Side-chain choices in a nanobody against a cupin domain protein

We begin with a nanobody of 118 residues that has no settled place on its target: the modelling cannot say with confidence how the two sit together. The target is an (S)-ureidoglycine aminohydrolase cupin domain-containing protein, or possibly one domain of it. Every structure and binding effect here is computed, and none is measured.

Here is the target: MKVQKLAQPASIKSLEDWGSVAGVPGTDAIQLSGLQTVIPGKEDIDSGIFACTAGSYRRGVKQAEIMHFLEGIGSFTPDGEATLTFKPGDTFFFAANTQGTWVMDTPMRKLYVIFDATAES

And here is the starting nanobody: QGQLVESGGGLVQPGGSLRLSCADAGDIFSNLYYAWYRQAPGKERELVARITTSGRATYADFVKGRFTISRDNAKSTLYLQMNSLKPEDTAMYYCARSLPSFPDFLYWGQGTRVTVSA

Predicted starting complex, target first:
């Protein structure tokens, strides 16, 4: 098993085009880009760099997620709960099945790990 | 265009084989996750198989080793090799794509019909 280094993730210029997702009704689509990392032997873990344009969209991940913000200002409002703001250096920890709405006041970049927290082993 | 186009369906006898193909017209194929779903008449769509950007596959329990999902990044084409087909496999088969960080945001093709009958 080898160690993968992701050097200076905030500064990487060659993110891959990941297409777009619909924004909340009445707003523009959110353009996405990123770079996946692979953990040998645990390839079902989705990790890497995610970046997106400013805008608002619904969270589209059912799995648990840890994310560390590298760039951008905005917020996440879990359904029925108070809004949490973010800025570079913040880290969010999402339980599985967390639904809510993102608002990206500026373009955003994060380091993320998505994993199945419902698995017993 | 980003349109998904399935092909390779048809009529086959029980125990037979088919290979389904799905061409993705977009230029970011290697960056995306893909899946095959199926929908039998009067039933909801159900997952058959999913494949990650690295080629790691997962399968629904009913597949039981009979089907193999694969991808050819150079040809921007997703495949489903279907062996030991049963009448229960009769359905419209759809390919779908999603984003690595957005696995629940699937874009769908128009489907290709598979009919397994004596």
């Amino acid at each position: 098993m080898k160690v993968q280094k992701l050097a200076q993730p905030a500064s990487i210029k060659s993110l891959e085009d990941w297409g777009s997702v619909a924004g909340v009704p009445g707003t523009d689509a959110i353009q996405l880009s990123g770079l996946q990392t692979v953990i040998p032997g645990k390839e079902d873990i989705d990790s890497g760099i995610f970046a997106c344009t400013a805008g608002s969209y619904r969270r589209g991940v059912k799995q648990a997620e840890i994310m560390h913000f590298l760039e951008g200002i905005g917020s996440f409002t879990p359904d029925g709960e108070a809004t949490l703001t973010f800025k570079p250096g913040d880290t969010f920890f999402f339980a599985a099945n967390t639904q809510g709405t993102w608002v990206m006041d500026t373009p955003m970049r994060k380091l993320y790990v998505i994993f199945d927290a419902t698995a017993e082993s | 265009q980003g349109q998904l186009v399935e092909s390779g369906g048809g009529l086959v006898q029980p125990g037979g084989s088919l290979r389904l193909s799905c061409a993705d017209a977009g230029d970011i194929f290697s960056n995306l996750y893909y899946a095959w779903y199926r929908q039998a008449p009067g039933k909801e769509r159900e997952l058959v198989a999913r494949i990650t950007t690295s080629g790691r596959a997962t399968y629904a329990d009913f597949v039981k080793g009979r089907f193999t999902i694969s991808r050819d990044n150079a040809k921007s084409t997703l495949y489903l090799q279907m062996n030991s087909l049963k009448p229960e496999d009769t359905a419209m088969y759809y390919c779908a794509r999603s984003l690595p960080s957005f696995p629940d945001f699937l874009y769908w093709g128009q489907g290709t019909r598979v009919t397994v009958s004596a």

Residues are numbered sequentially along each chain, without an antibody numbering scheme. We make each candidate from the best design so far, the baseline, and compare it with that design.

1. Were the binder to take on S101T, in CDR3, the predicted result would be weaker binding. Threonine keeps the hydroxyl of serine and adds a methyl group close to the backbone. Neither version has a reliable pose, so we cannot tie the loss to a contact, and we keep S101.

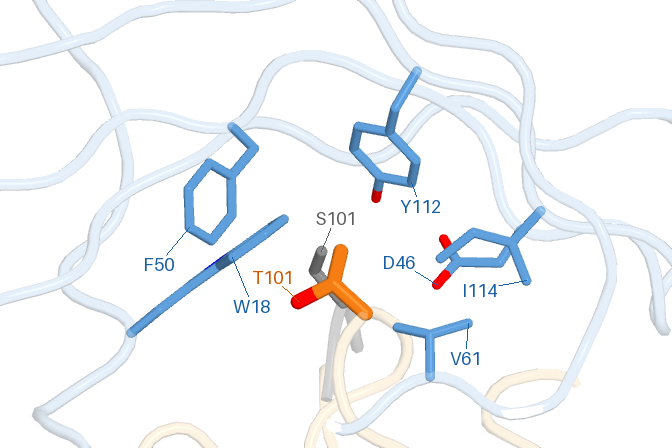
S101T is shown with the old side chain in gray, the new one in orange, and target residues including D46, F50 and Y112 in blue. Throughout, dashed lines are the polar contacts of just the one model drawn; the description keeps to bonds found in a majority of the models.

2. When N31R is introduced into CDR1 of the baseline, predicted binding declines. A short, neutral amide gives way to a long, positively charged side chain. The placement is uncertain before and after, which leaves us no partner to assign to either residue. N31 stays.

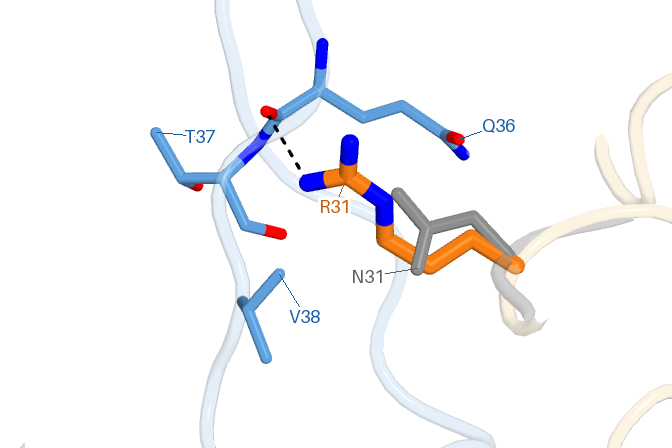
N31R is shown near target Q36, T37 and V38, with the old binder laid onto the new pose.

3. In models of the complex, the S54T+D104L variant binds less favorably than the baseline. It adds a methyl group in CDR2 and trades a negative charge for a hydrophobic side chain in CDR3. With both mutations arriving together, and no dependable pose for either design, we cannot divide the blame. Neither is kept.

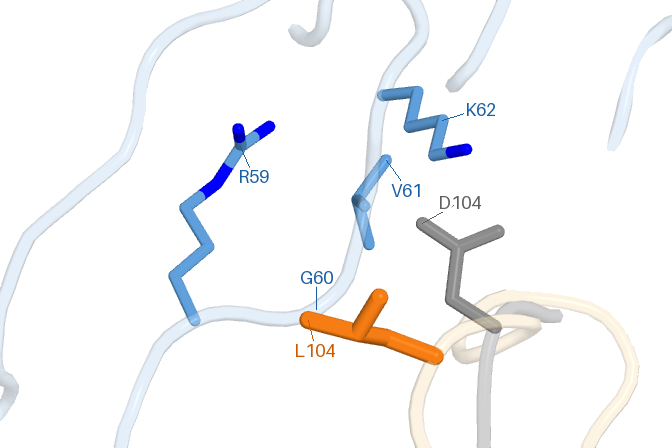
D104L is shown beside target R59, G60, V61 and K62.

4. The F105N variant looks, by prediction, like a worse binder than the baseline. An aromatic ring in CDR3 becomes a small polar amide. Losing nonpolar surface could be the cost, although neither design is placed firmly enough to show it. We retain F105.

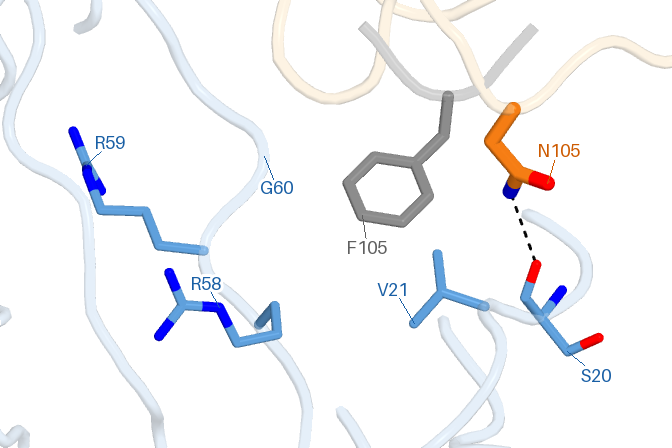
F105N is shown with target S20, V21, R58, R59 and G60.

5. Of the two, the baseline and the F102P variant, the better predicted binder is the baseline. Proline removes an aromatic side chain from CDR3 and restricts the backbone as well. Either change might matter, but both poses are too uncertain to tell us. The baseline stands.

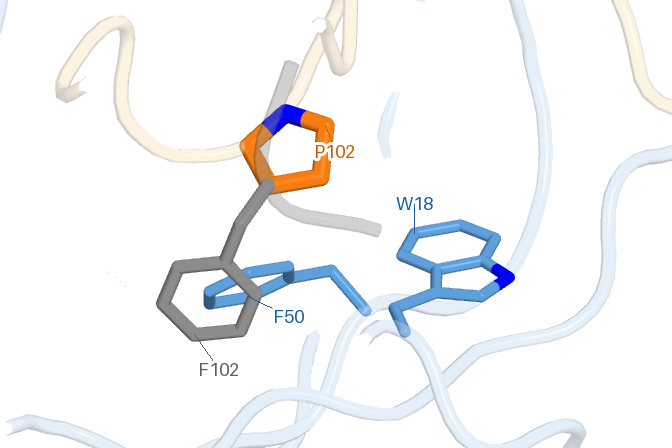
F102P is shown near target W18 and F50, with the old binder superimposed on the new pose.

6. With P100S, the modelled complex seems more loosely bound. This time CDR3 gives up a proline for a flexible, polar residue. Perhaps the loop benefits from stiffness at this position, though we have no trustworthy contacts to check that against. P100 remains.

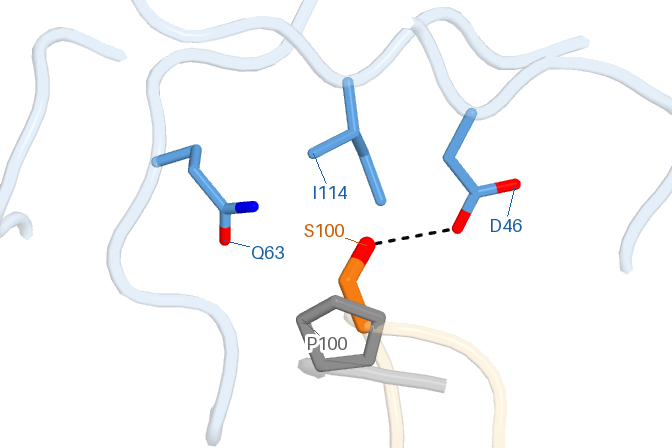
P100S is shown with target D46, Q63 and I114, the old binder overlaid on the new pose.

7. Were the binder to take on S54R, we would expect some loss of binding. Arginine brings bulk and a positive charge to a CDR2 position that holds a small hydroxyl group. The binding geometry stays unresolved, and so does the reason. We keep the serine.

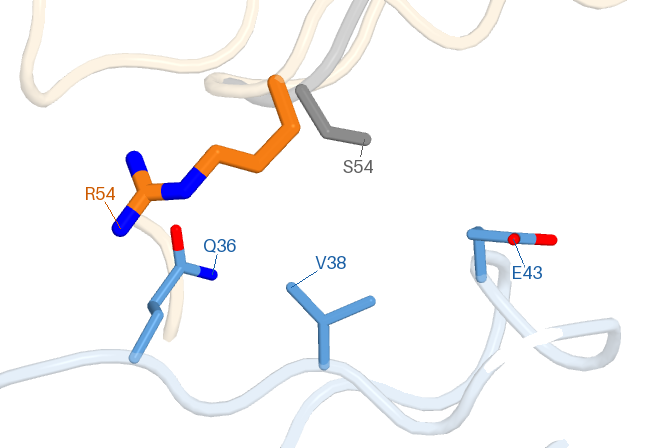
S54R is shown near target Q36, V38 and E43.

8. When I28L goes into the baseline, computed binding falls. These side chains are hydrophobic isomers, so the mutation only moves a branch point within CDR1. Shape may matter here, but there is no settled pose on either side to explain how. I28 is retained.

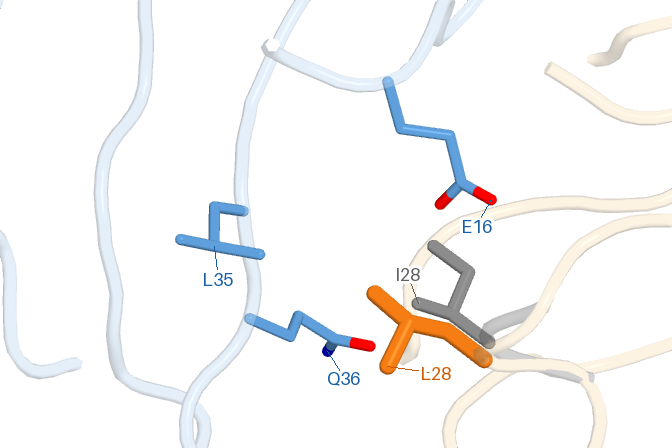
I28L is shown with target E16, L35 and Q36, the old binder laid onto the new pose.

9. In the computed complex, the F102A variant binds less favorably than the baseline. Alanine cuts this CDR3 side chain back to a methyl group. We might infer that the position needs more bulk, with the caution that neither design has a clear placement. The mutation is dropped.

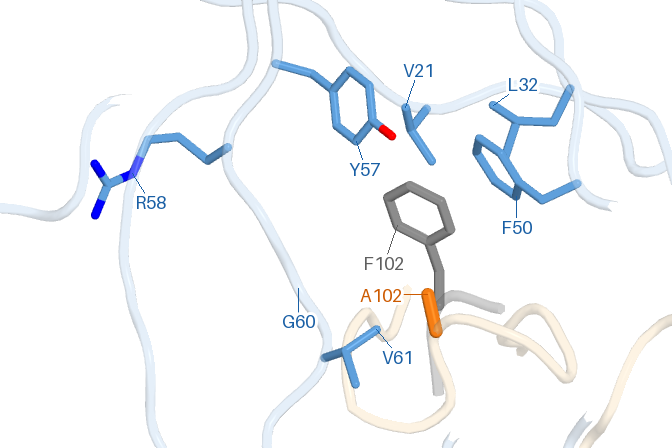
F102A is shown among target residues including V21, L32, F50 and Y57.

10. The N31Y+F105S variant looks like a weaker binder than the baseline in the predictions. CDR1 gains an aromatic ring while CDR3 loses one. Neither design yields dependable contacts, and this comparison cannot separate the two mutations. Our baseline is still the starting design.

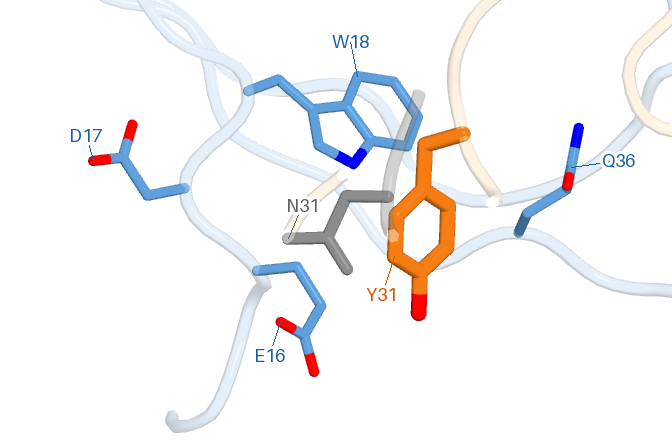
N31Y is shown beside target E16, D17, W18 and Q36.

11. Between the baseline and the F102L variant, the better predicted binder is the variant, by a wide margin. The phenylalanine version has no reliable pose, whereas now we can see binder L102 nestling against target V21, F50, Y57 and G60. That is a largely hydrophobic patch, well suited to a nonpolar side chain. Since alanine and proline both rank below phenylalanine, a reasonable inference is that the patch needs a side chain with some reach, and that flexible, branched leucine fits it better than a broad, flat ring. F102L enters the baseline.

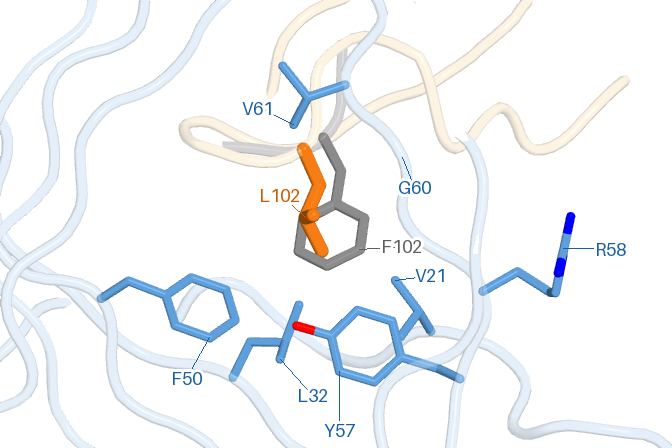
F102L is shown among target residues including V21, F50, Y57 and G60.

12. With F105K, the modelled complex seems far more loosely bound. In the baseline, binder F105 rests against target V21, Y57 and G60, sharing the patch occupied by binder L102. With lysine, the pose becomes uncertain again. A charged group is probably a poor replacement for a ring on this nonpolar surface, which agrees with the earlier result for polar asparagine. F105 stays.

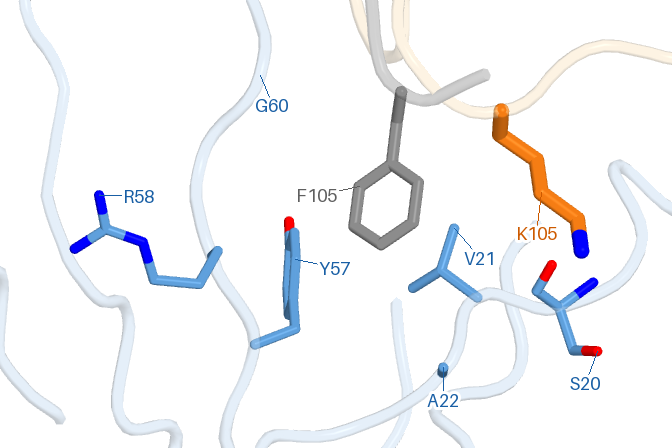
F105K is shown with target residues including V21, Y57 and G60.

13. Were the binder to take on N31Y alone, the predicted result would be a large loss of binding. Binder N31 makes a hydrogen bond to the backbone of target D17, and the tyrosine variant can no longer be placed with confidence. A compact amide is well suited to meeting a strand's backbone at close range. Tyrosine may be too large for that role, as may the arginine we saw earlier. We keep N31.

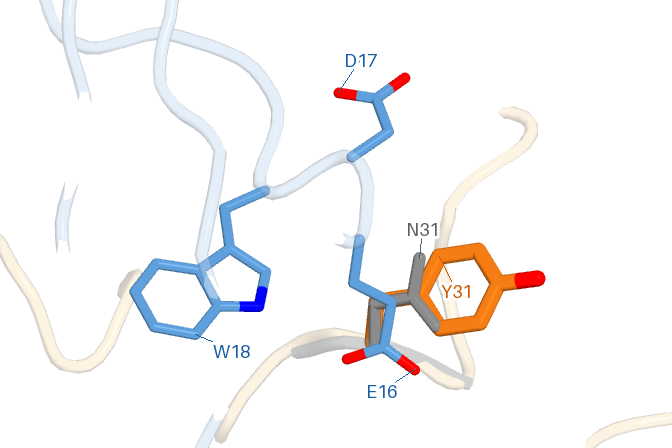
N31Y is shown near target E16, D17 and W18, with the variant laid onto the earlier design's pose.

14. When R56Y is introduced into CDR2, predicted binding improves. Binder R56 lies against target E43 and forms a salt bridge with it. Tyrosine gives up that charge pairing but touches both E43 and D44, while binder P103 picks up a contact with target I114. You might expect an acidic loop to prefer arginine. However, exposed salt bridges often contribute little, because water competes for both charges, so broader packing by the ring may be worth more. We carry R56Y forward alongside F102L.

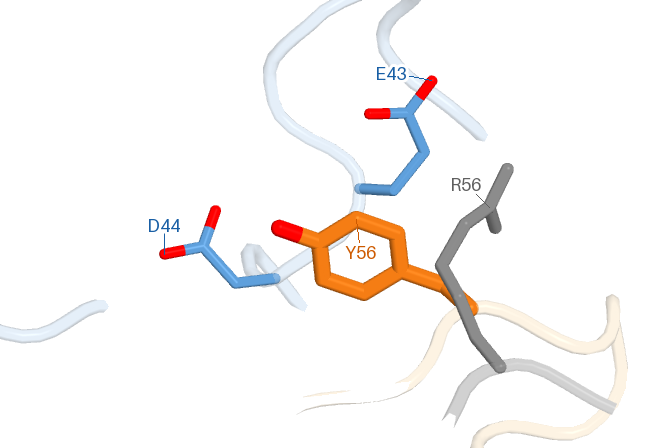
R56Y is shown beside target E43 and D44.

15. In models of the complex, the D104E variant binds less favorably than the baseline. Binder D104, in CDR3, makes a backbone-to-backbone hydrogen bond with target G60, lies against V61 and K62, and hydrogen bonds to the K62 backbone. Glutamate touches G60 and V61 and bonds to the G60 backbone, but the backbone pairing and the K62 contacts are gone. Its neighbors shift too: binder L102 trades target G60 for L32, and binder P103 trades target I114 for V61. The charge is unchanged, so the extra length probably fits this target loop less well. D104 remains.

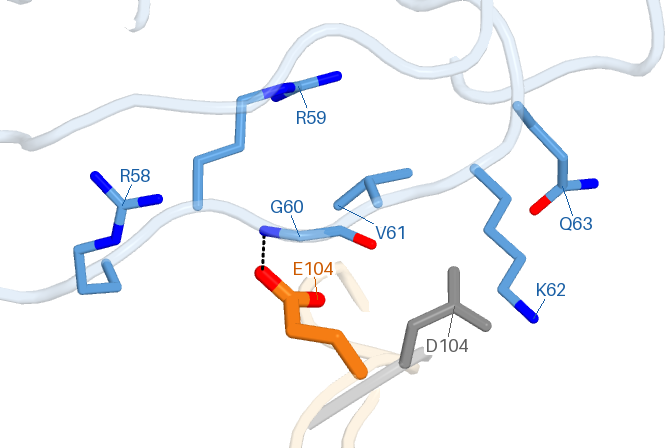
D104E is shown along the target stretch from R58 to Q63.

16. The Y33F+L99P variant looks, by prediction, like a far better binder than the baseline. In CDR1, removing the hydroxyl of Y33 costs a hydrogen bond to target Q36, but the ring still lies against Q36 and D46. In CDR3, L99 only grazes target W18, S20, V21 and L32, whereas P99 settles against target L32. Nearby, binder L102 trades target G60 for L32, and binder P103 trades target I114 for V61. Binder D104 still bonds to the target G60 backbone, though no longer through its own backbone. Similar shifts accompany D104E, so they are unlikely to explain the gain by themselves. Proline may hold CDR3 in a favorable shape, but neither mutation is tested alone, and the credit belongs to the pair. Both join the baseline.

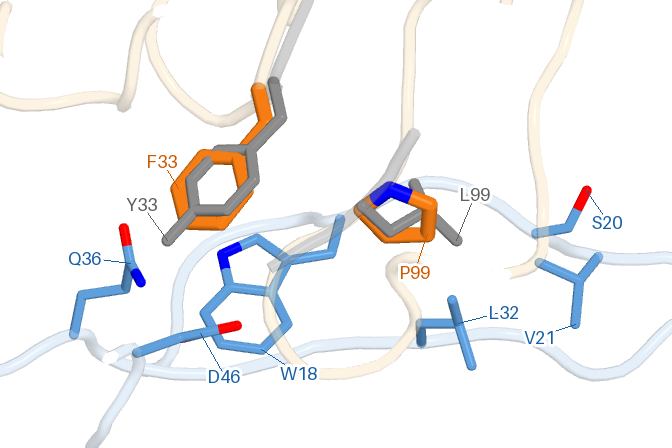
Y33F+L99P is shown with target W18, S20, V21, L32, Q36 and D46.

17. Of the baseline and the Y56L variant, the one expected to bind better is the baseline. Binder Y56 rests against target E43 and D44, while leucine finds no consistent contact with the target. Hydrophobicity alone seems insufficient beside this acidic loop, where the reach, flat face and polar tip of tyrosine may all help. We keep Y56.

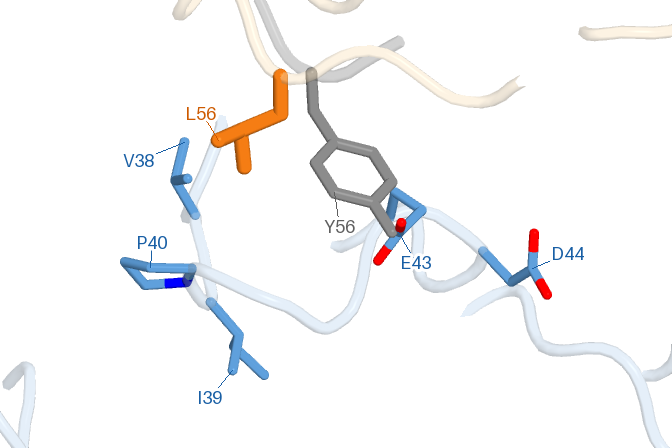
Y56L is shown near target V38, I39, P40, E43 and D44.

The highest-ranked design is therefore Y33F+R56Y+L99P+F102L. It is predicted to bind far better than the start, and its interface is modelled with confidence.

Here is its sequence: QGQLVESGGGLVQPGGSLRLSCADAGDIFSNLFYAWYRQAPGKERELVARITTSGYATYADFVKGRFTISRDNAKSTLYLQMNSLKPEDTAMYYCARSPPSLPDFLYWGQGTRVTVSA

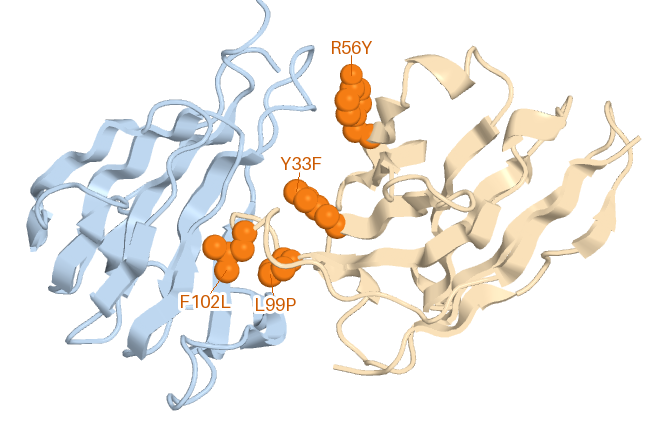
The whole final complex is shown with the target in pale blue, the binder in pale orange, and the side chains that differ from the start as orange spheres.

So what does this target want from a binder? Above all, the predictions favor a CDR3 that covers its hydrophobic strand residues with side chains of suitable shape. Leucine at binder position 102 meets target V21, L32, F50 and Y57, and phenylalanine at 105 joins it on V21 and Y57. Binder prolines at 99, 100 and 103 lie against target L32, W18 and V61, respectively. A small serine at 101 fits against target F50 and Y112 while its backbone bonds to D46, and a short aspartate at 104 meets the target loop at G60 and V61.

Around that core, the predictions favor isoleucine at binder position 28 against target D17 and W18, and a compact asparagine at 31 for the D17 backbone. Aromatic rings suit the polar surfaces: phenylalanine at 33, assessed only together with P99, against target Q36 and D46, and tyrosine at 56 against target E43 and D44.

On the binder, the predictions argue against alanine, proline or phenylalanine at 102, polar or charged residues at 105, bulky residues at 31, and leucine at 56. They also discourage treating similar side chains as interchangeable, since I28L, S101T and D104E each preserve the chemistry, alter the shape, and lower the predicted binding.